# Side-chain variants of an antibody Fv against the fluoride channel FluC

FluC is a bacterial membrane channel that exports toxic fluoride ions. The site examined here comprised a polar loop, its flanking helices and the neighbouring C-terminal end of the chain.

Target sequence: MWKDIIYVGIGGGIGSIFRFIVSRVIIRFVNQEWIFTGTLTVNITGCFLIGLLSGWMLSHQPENQLFRLLFIVGFCGGYTTFSTFAFENLRLLETNQRGLFTLYTSLGVALGLIAVWGGMKLTM

Starting Fv: VH: QVQLVQSGAEVKKPGSSVKVSCKASGGSPNIPFDSWVRQAPGQGLEYLGWIAPSIDTAKYNEKFKGRVTITADKSTSTAYMELSSLRSEDTAVYYCARTEYDLDRGRFVSDYWGQGTMVTVSS VL: DVVMTQSPLSLPVTLGQPASISCRSSQSLKTTFTSNSLYWFQQRPGQSPRRLIYKASKRDSGVPDRFSGSGSGTDFTLKISRVEAEDVGVYYCMQNLYLRITFGQGTKLEIK

Folding the sequences together gives this model.
């Protein structure tokens, strides 16, 4: 129990730091109206990463709790964000950017699913 | 909950191939893994391979050196095992088995077996 | 690959007496500090195998509490506290550490 919580906390903390850094780097290269691409990038790369990690774990050490808790539950959990995704979509709706709202939501869901599937396929 | 029903017994000649089907009824939110195991008369259990139907990825016991092919049809919830270049030593009962991975618990939580399919290879 | 060795291969037992089956792996089956990728199966005459024990020591649902598993790393034991007539069959240990499943040779439990 205590070890599980610690592993999730460590992974989640590191994952959140990486989300912060990657998002900020991406935002440097886009106009203000496209700032949501920072969150999109971390969510898509996080989906790909959880696919890679899950596929590898399932084909090599499917019952390795340390790996699952630290890297899958912790890191990928902290690195991706649904709350920021939802908040940014709400902002797009409130500023009458229905085109970008549709694009962001559609790409987030579709590419996320493809990324998870592709990541798992590569390592399984 | 999940029930596995296999195709009927077969008699084959050496050098031919056999394809055994395994249909799953029922379902769960867990990740399925379908495995194939055989048992020669009076012998122990021998593993052939598995498939993860969700991503159509299969892996095989190297002993069979490409003679075995495991596939799945998700639309019919049916897995198939094909064994080619049959020899008399391949006479056995062939079982399909399903175990399911619970991602939340991080472990396999289910174990279901089909009824077995007798494959007899005789000249 | 991981070799699973069972002992004994034949185990005649008097009804109501305890039975013990040993399984040894060629390499450690630990997946974490506290879990082992070791399973025990029972195959009654004329039936498909049935899982009894997972994670070396945990009983599957519907398995009587007279069955118990123990061991860690490379050495594992299945115990039946009081053998009943319905326990006749062949018992297999199996490892699934890397999804490269291997079985022990089997132990035939018979009533004397």
């Amino acid at each position: 129990m205590w070890k599980d919580i610690i592993y999730v906390g460590i992974g989640g903390g590191i994952g959140s730091i990486f989300r912060f850094i990657v998002s900020r780097v991406i935002i440097r290269f886009v106009n203000q109206e496209w700032i949501f691409t920072g969150t999109l990038t971390v969510n898509i790369t996080g989906c790909f990463l959880i696919g890679l990690l899950s596929g590898w774990m399932l084909s090599h050490q499917p019952e390795n709790q340390l790996f699952r808790l630290l890297f899958i539950v912790g890191f990928c959990g902290g690195y991706t964000t649904f709350s920021t995704f939802a908040f940014e979509n709400l902002r797009l709706l409130e500023t009458n950017q229905r085109g970008l709202f549709t694009l962001y939501t559609s790409l987030g869901v579709a590419l996320g699913l493809i990324a998870v599937w592709g990541g798992m396929k590569l390592t399984m | 909950q999940v029930q596995l029903v296999q195709s009927g017994a077969e008699v084959k000649k050496p050098g031919s191939s056999v394809k055994v089907s395994c249909k799953a009824s029922g379902g769960s939110p867990n990740i399925p893994f379908d495995s194939w195991v055989r048992q020669a008369p009076g012998q122990g259990l021998e593993y052939l391979g598995w498939i993860a139907p969700s991503i159509d990825t299969a892996k095989y016991n190297e002993k069979f050196k490409g003679r075995v092919t495991i596939t799945a049809d998700k639309s019919t919830s049916t897995a198939y095992m094909e064994l080619s270049s049959l020899r008399s030593e391949d006479t056995a009962v062939y079982y399909c088995a399903r175990t399911e991975y619970d991602l939340d618990r991080g472990r396999f939580v289910s174990d279901y077996w089909g009824q077995g399919t007798m494959v007899t290879v005789s000249s | 690959d991981v070799v699973m060795t069972q002992s004994p291969l034949s185990l005649p037992v008097t009804l109501g007496q305890p039975a013990s089956i040993s399984c040894r792996s060629s390499q450690s089956l630990k997946t974490t500090f506290t879990s082992n990728s070791l399973y025990w199966f029972q195959q009654r005459p004329g039936q498909s195998p049935r899982r009894l024990i997972y994670k070396a020591s945990k009983r599957d649902s519907g398995v009587p509490d007279r069955f118990s598993g123990s061991g860690s790393g490379t050495d594992f034991t299945l115990k039946i506290s009081r053998v009943e007539a319905e326990d006749v069959g062949v018992y297999y240990c199996m490892q699934n550490l890397y999804l490269r499943i291997t079985f022990g040779q089997g132990t035939k439990l018979e009533i004397k």

All structures and outcomes were computational predictions, untested by experiment. Binder residues carry H: (heavy chain) or L: (light chain), and target residues have no prefix. Numbering is sequential along each chain. Each variant was built on and compared with the baseline, the best design so far.

## 1. H:Tyr101 to Phe and H:Gly106 to Ser

In CDR-H3, H:Tyr101 lay against Met57, Leu58 and Pro62 and hydrogen-bonded to the Pro62 backbone, while the H:Gly106 backbone bonded to Gln65. Under this variant, interaction was predicted to be disfavoured. No reliable pose emerged, leaving the cause uncertain.

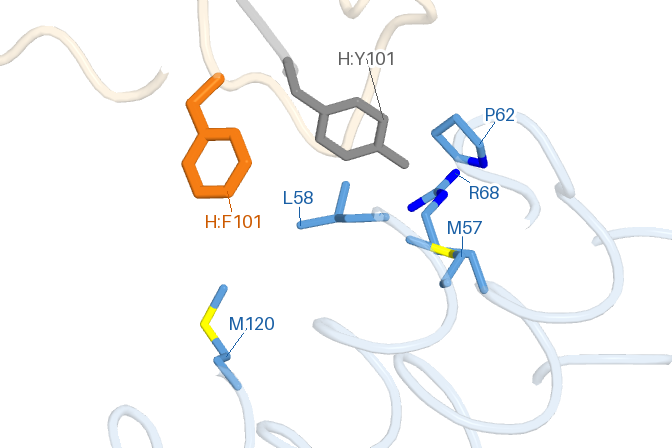
H:Tyr101 to Phe, overlaid on the baseline pose near Met57, Leu58 and Pro62, with the old side chain gray, the new orange and target residues blue. Throughout, dashed lines are the polar contacts of just the one model drawn; the text goes by what most predictions agree on, which may be fewer bonds.

## 2. H:Tyr101 to Phe and H:Arg105 to Tyr

The same phenylalanine swap accompanied one at H:Arg105, whose backbone bonded to Gln65. The modelled interface was worse than the baseline's, again without a dependable pose. Both variants lacked the H:Tyr101 hydroxyl, suggesting that its bond mattered, although neither isolated it.

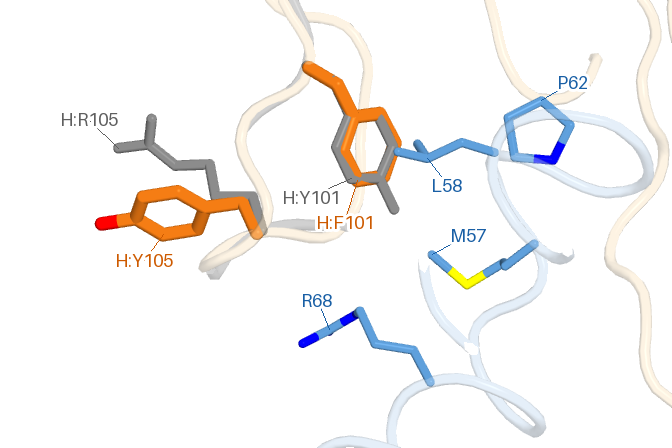
H:Tyr101 to Phe and H:Arg105 to Tyr, with Met57, Leu58, Pro62 and Arg68.

## 3. H:Leu103 to Tyr and L:Phe33 to Tyr

H:Leu103 bonded to Arg68 through its backbone, and L:Phe33 in CDR-L1 grazed Lys3 and Tyr7. Predicted binding improved, and this became the baseline. H:Tyr103 hydrogen-bonded to Ser54, as a leucine side chain cannot, and L:Tyr33 rested on Lys3. Either swap could have been responsible.

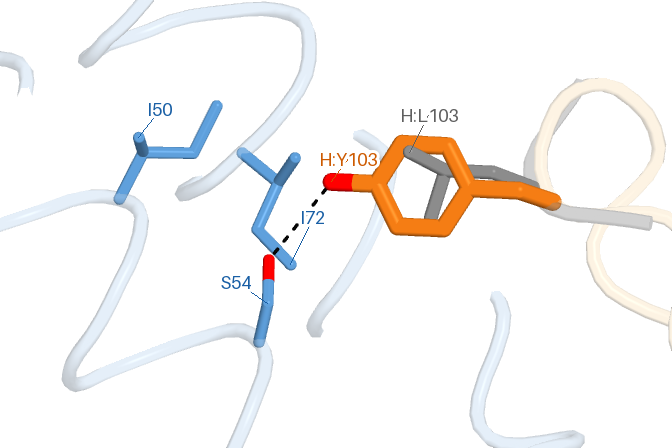
H:Leu103 to Tyr, beside Ile50, Ser54 and Ile72.

## 4. H:Ile55 to Val, H:Asp104 to Tyr and L:Tyr98 to Glu

H:Ile55 in CDR-H2 touched Leu58, Met120 and Met124, the H:Asp104 backbone bonded to Arg68, and L:Tyr98 in CDR-L3 lay against Gln61. The computed outcome was an improvement, and all three swaps were kept.

H:Val55 sat against Met120, Lys121 and Met124, with a backbone bond to Lys121. H:Tyr104 retained the Arg68 bond, and L:Glu98 paired backbones with His60. Backbone bonds also appeared from H:Ser54 to Trp117 and H:Phe108 to Glu63, suggesting a closer overall fit.

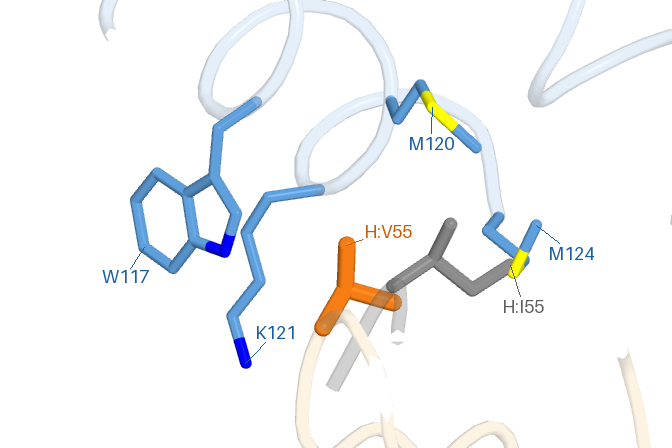
H:Ile55 to Val near Trp117, Met120, Lys121 and Met124, with the old binder overlaid on the new pose.

## 5. H:Gly106 to Asn and L:Thr32 to Tyr

The H:Gly106 backbone bonded to Gln65, and L:Thr32 touched Asn64. With both swaps made, the binder was expected to grip more loosely. H:Asn106 bonded to the Pro62 backbone instead and met Glu63 and Arg68, while L:Tyr32 spread across Asn64, Gln65 and Leu66. The added bulk may have disturbed the fit around the target loop.

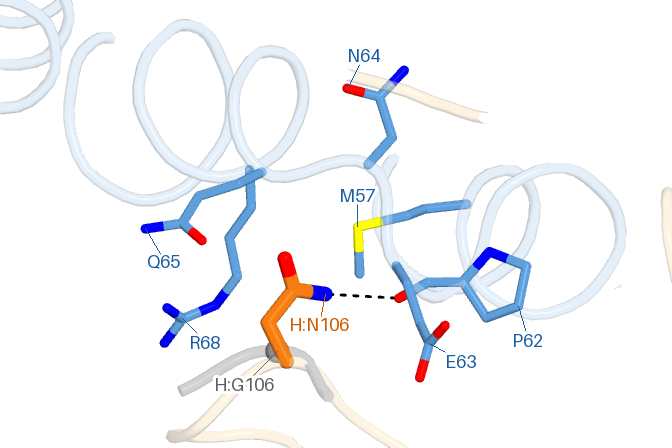
H:Gly106 to Asn, with Pro62, Glu63, Gln65 and Arg68.

## 6. H:Gly106 to Asn

Here the glycine that bonded to Gln65 was swapped alone. What followed for predicted binding was impairment. Asparagine again added contacts but exchanged the Gln65 bond for one to Pro62. Glycine, being small and flexible, probably allowed a more suitable backbone shape.

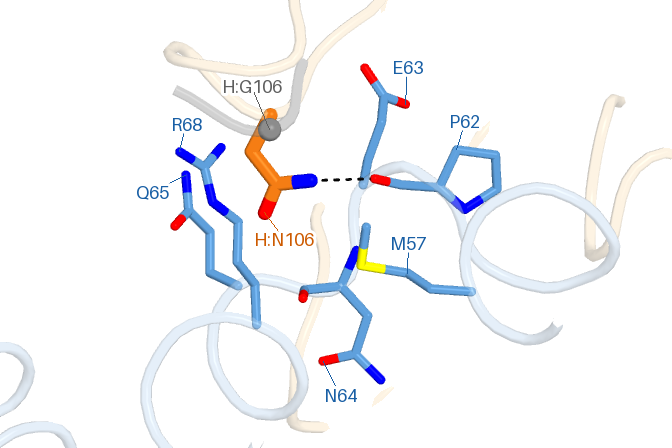
H:Gly106 to Asn, near Met57, Arg68 and the stretch from Pro62 to Gln65.

## 7. L:Tyr33 to Phe

L:Tyr33 had no persistent target contact in this baseline. Under the swap, interaction was predicted to be strongly disfavoured. Phenylalanine settled against Asn64, Leu66, Phe67 and Phe71, and H:Gly106 lost its Gln65 bond. Without its hydroxyl, the ring may have been drawn to this largely hydrophobic patch at the expense of the wider fit.

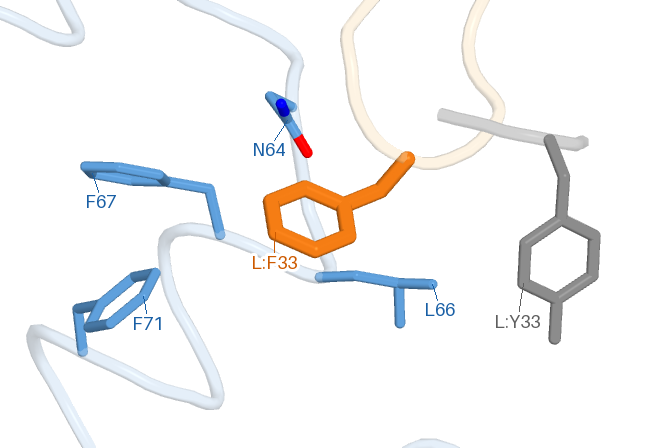
L:Tyr33 to Phe near Asn64, Leu66, Phe67 and Phe71, with the old binder overlaid on the new pose.

## 8. H:Val55 to Glu and H:Arg105 to Asp

H:Val55 contacted Met120, Lys121 and Met124, and the H:Arg105 backbone bonded to Gln65 and Arg68. The modelled interface was about as good as before, and the baseline stood. H:Glu55 made no lasting contact, whereas H:Asp105 kept both backbone bonds. A new salt bridge between L:Lys55 and Glu63 perhaps offset the losses in CDR-H2.

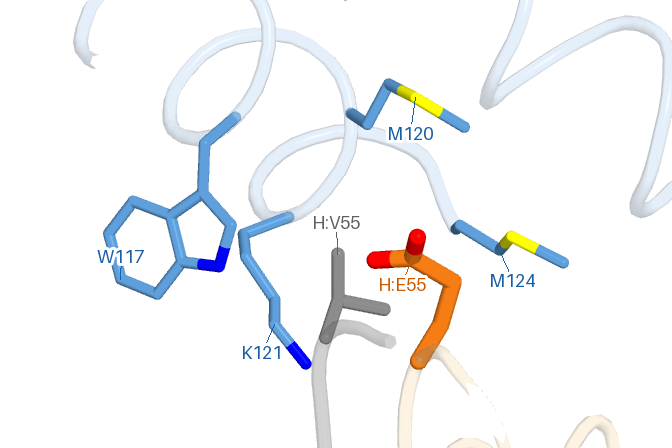
H:Val55 to Glu, with Trp117, Met120, Lys121 and Met124.

## 9. H:Ser54 to Leu and L:Thr32 to Pro

The H:Ser54 backbone bonded to Trp117, and L:Thr32 lay against Asn64. Predicted binding got better, and both swaps were carried forward. H:Leu54 kept the bond and added hydrophobic contact with Met120. L:Pro32 had no stable contact, but L:Tyr33 reached Gln61 and Asn64, and L:Lys55 formed a salt bridge with Glu63. The extra packing, a reshaped CDR-L1 or both may have helped.

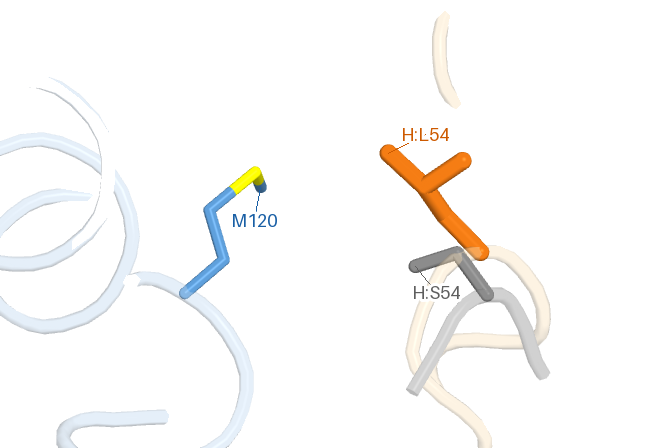
H:Ser54 to Leu, beside Met120.

## 10. H:Ala52 to Leu

The small H:Ala52 in CDR-H2 touched only Met124. The computed outcome was improved engagement, giving a new baseline. Leucine spanned Leu58 and Met124, plausibly filling a hydrophobic gap between two target segments. Nearby, H:Trp50 gained contact with Ser59, and H:Thr57 bonded to Lys121.

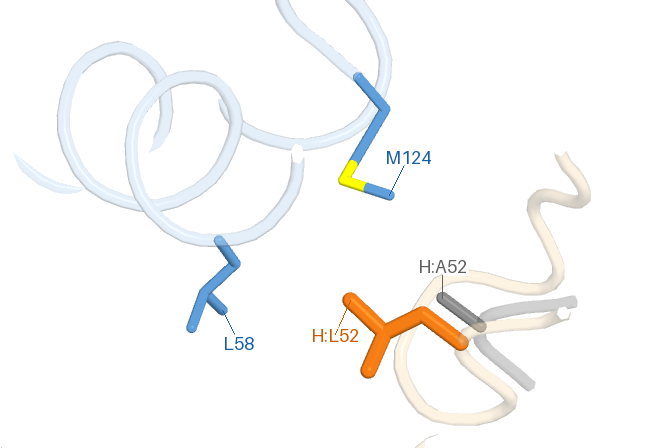
H:Ala52 to Leu, with Leu58 and Met124.

## 11. H:Arg105 to Tyr, H:Arg107 to Gly and H:Val109 to Ile

The H:Arg105 backbone bonded to Gln65 and Arg68, H:Arg107 brushed Glu63 and Gln65, and H:Val109 had no consistent contact. Once these swaps were made, the expected grip was far looser. H:Tyr105 kept only the Arg68 bond, and H:Trp50 and H:Lys59 let go of Met124. An altered CDR-H3 may have tilted the binder, though no single swap could be blamed.

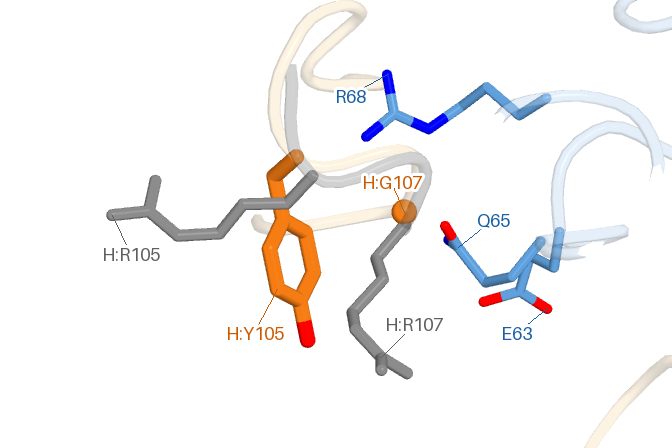
H:Arg105 to Tyr and H:Arg107 to Gly, with Glu63, Gln65 and Arg68.

## 12. H:Tyr103 to Phe

By now H:Tyr103 only skimmed Ile50, Ser54, Arg68 and Ile72. The swap had essentially no net effect on predicted binding and was not kept. Phenylalanine made similarly faint contacts, suggesting that the hydroxyl was dispensable in this baseline.

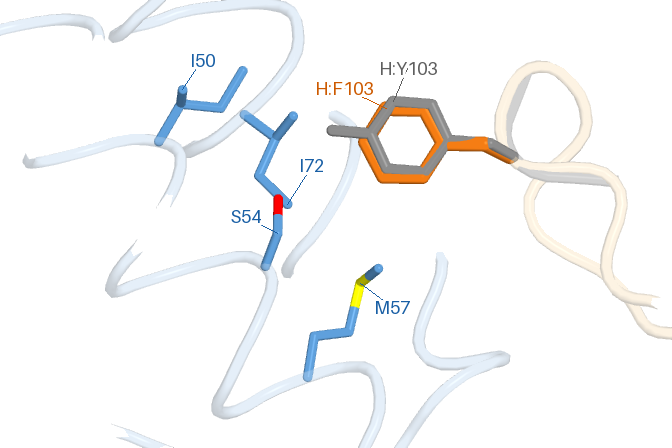
H:Tyr103 to Phe, near Ile50, Ser54, Met57 and Ile72.

## 13. H:Tyr103 to Leu and L:Glu98 to Gln

H:Tyr103 made the same light contacts, and L:Glu98 hydrogen-bonded to Gln61. Under this variant, interaction was predicted to be disfavoured. H:Leu103 merely grazed Arg68, L:Gln98 brushed His60 without bonding to Gln61, and H:Leu52 lost Leu58. Losing the aromatic ring or the charged hydrogen-bond acceptor could have explained the decline.

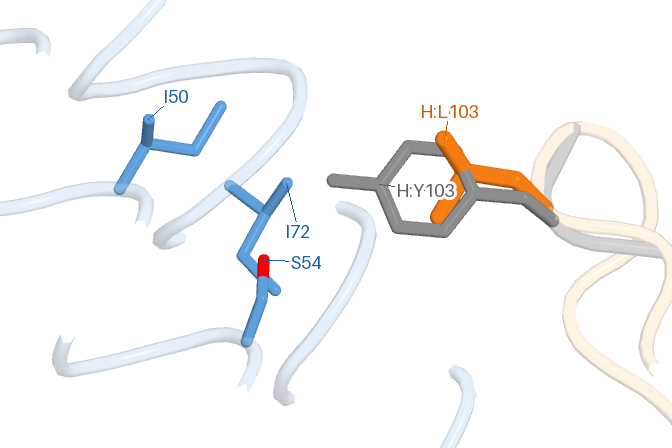
H:Tyr103 to Leu, with Ile50, Ser54 and Ile72.

## 14. H:Arg107 to Ser and H:Phe108 to Arg

H:Arg107 lightly touched Glu63 and Gln65, while H:Phe108 covered Pro62 and Glu63, its backbone bonding to the latter. The modelled interface was worse than the baseline's. Both new residues contacted Glu63, and H:Arg108 formed a salt bridge with it. That apparently did not repay the loss of the ring against Pro62 and of the L:Glu98 bond to Gln61.

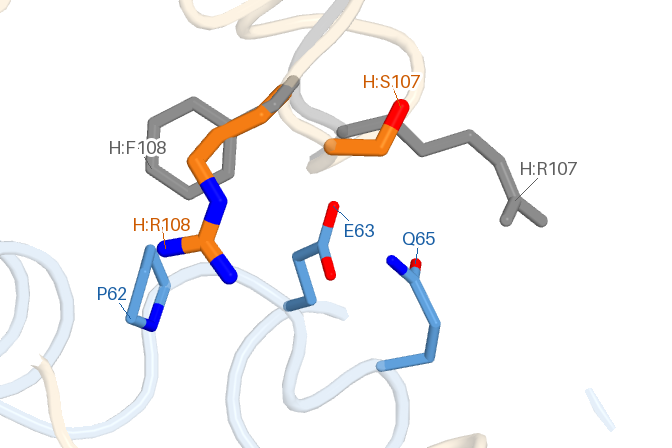
H:Arg107 to Ser and H:Phe108 to Arg, with Pro62, Glu63 and Gln65.

## What the predictions favoured

The best design was variant 10, which accumulated the swaps of variants 3, 4, 9 and 10. Its interface was confidently modelled, and its predicted binding far exceeded that of the start.

Final Fv: VH: QVQLVQSGAEVKKPGSSVKVSCKASGGSPNIPFDSWVRQAPGQGLEYLGWILPLVDTAKYNEKFKGRVTITADKSTSTAYMELSSLRSEDTAVYYCARTEYDYYRGRFVSDYWGQGTMVTVSS VL: DVVMTQSPLSLPVTLGQPASISCRSSQSLKTPYTSNSLYWFQQRPGQSPRRLIYKASKRDSGVPDRFSGSGSGTDFTLKISRVEAEDVGVYYCMQNLELRITFGQGTKLEIK

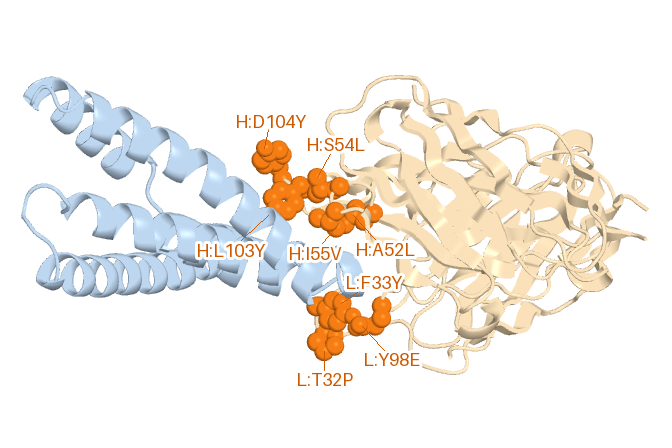
The final complex, with FluC pale blue, the binder pale orange and side chains that differ from the start as orange spheres.

Against Leu58, Met120 and Met124, the predictions favoured a hydrophobic CDR-H2. The clearest case was H:Leu52, while H:Leu54 and H:Val55 arrived alongside other swaps. H:Thr57 and H:Lys59 edged this patch with hydrogen bonds.

Around the target loop, they favoured H:Tyr101 and H:Phe108 against Pro62, glycine at H:106, and CDR-H3 backbone bonds to Gln65 and Arg68. Either tyrosine or phenylalanine served at H:103. In the light chain, tyrosine was strongly preferred to phenylalanine at L:33, while L:Glu98 and L:Lys55 supplied charged partners for Gln61 and Glu63.

The predictions argued against enlarging H:Gly106 or removing the L:Tyr33 hydroxyl, even though such swaps could add contacts. On evidence from combined swaps only, they also disfavoured phenylalanine at H:101, tyrosine at H:105, and replacing H:Arg107 or H:Phe108.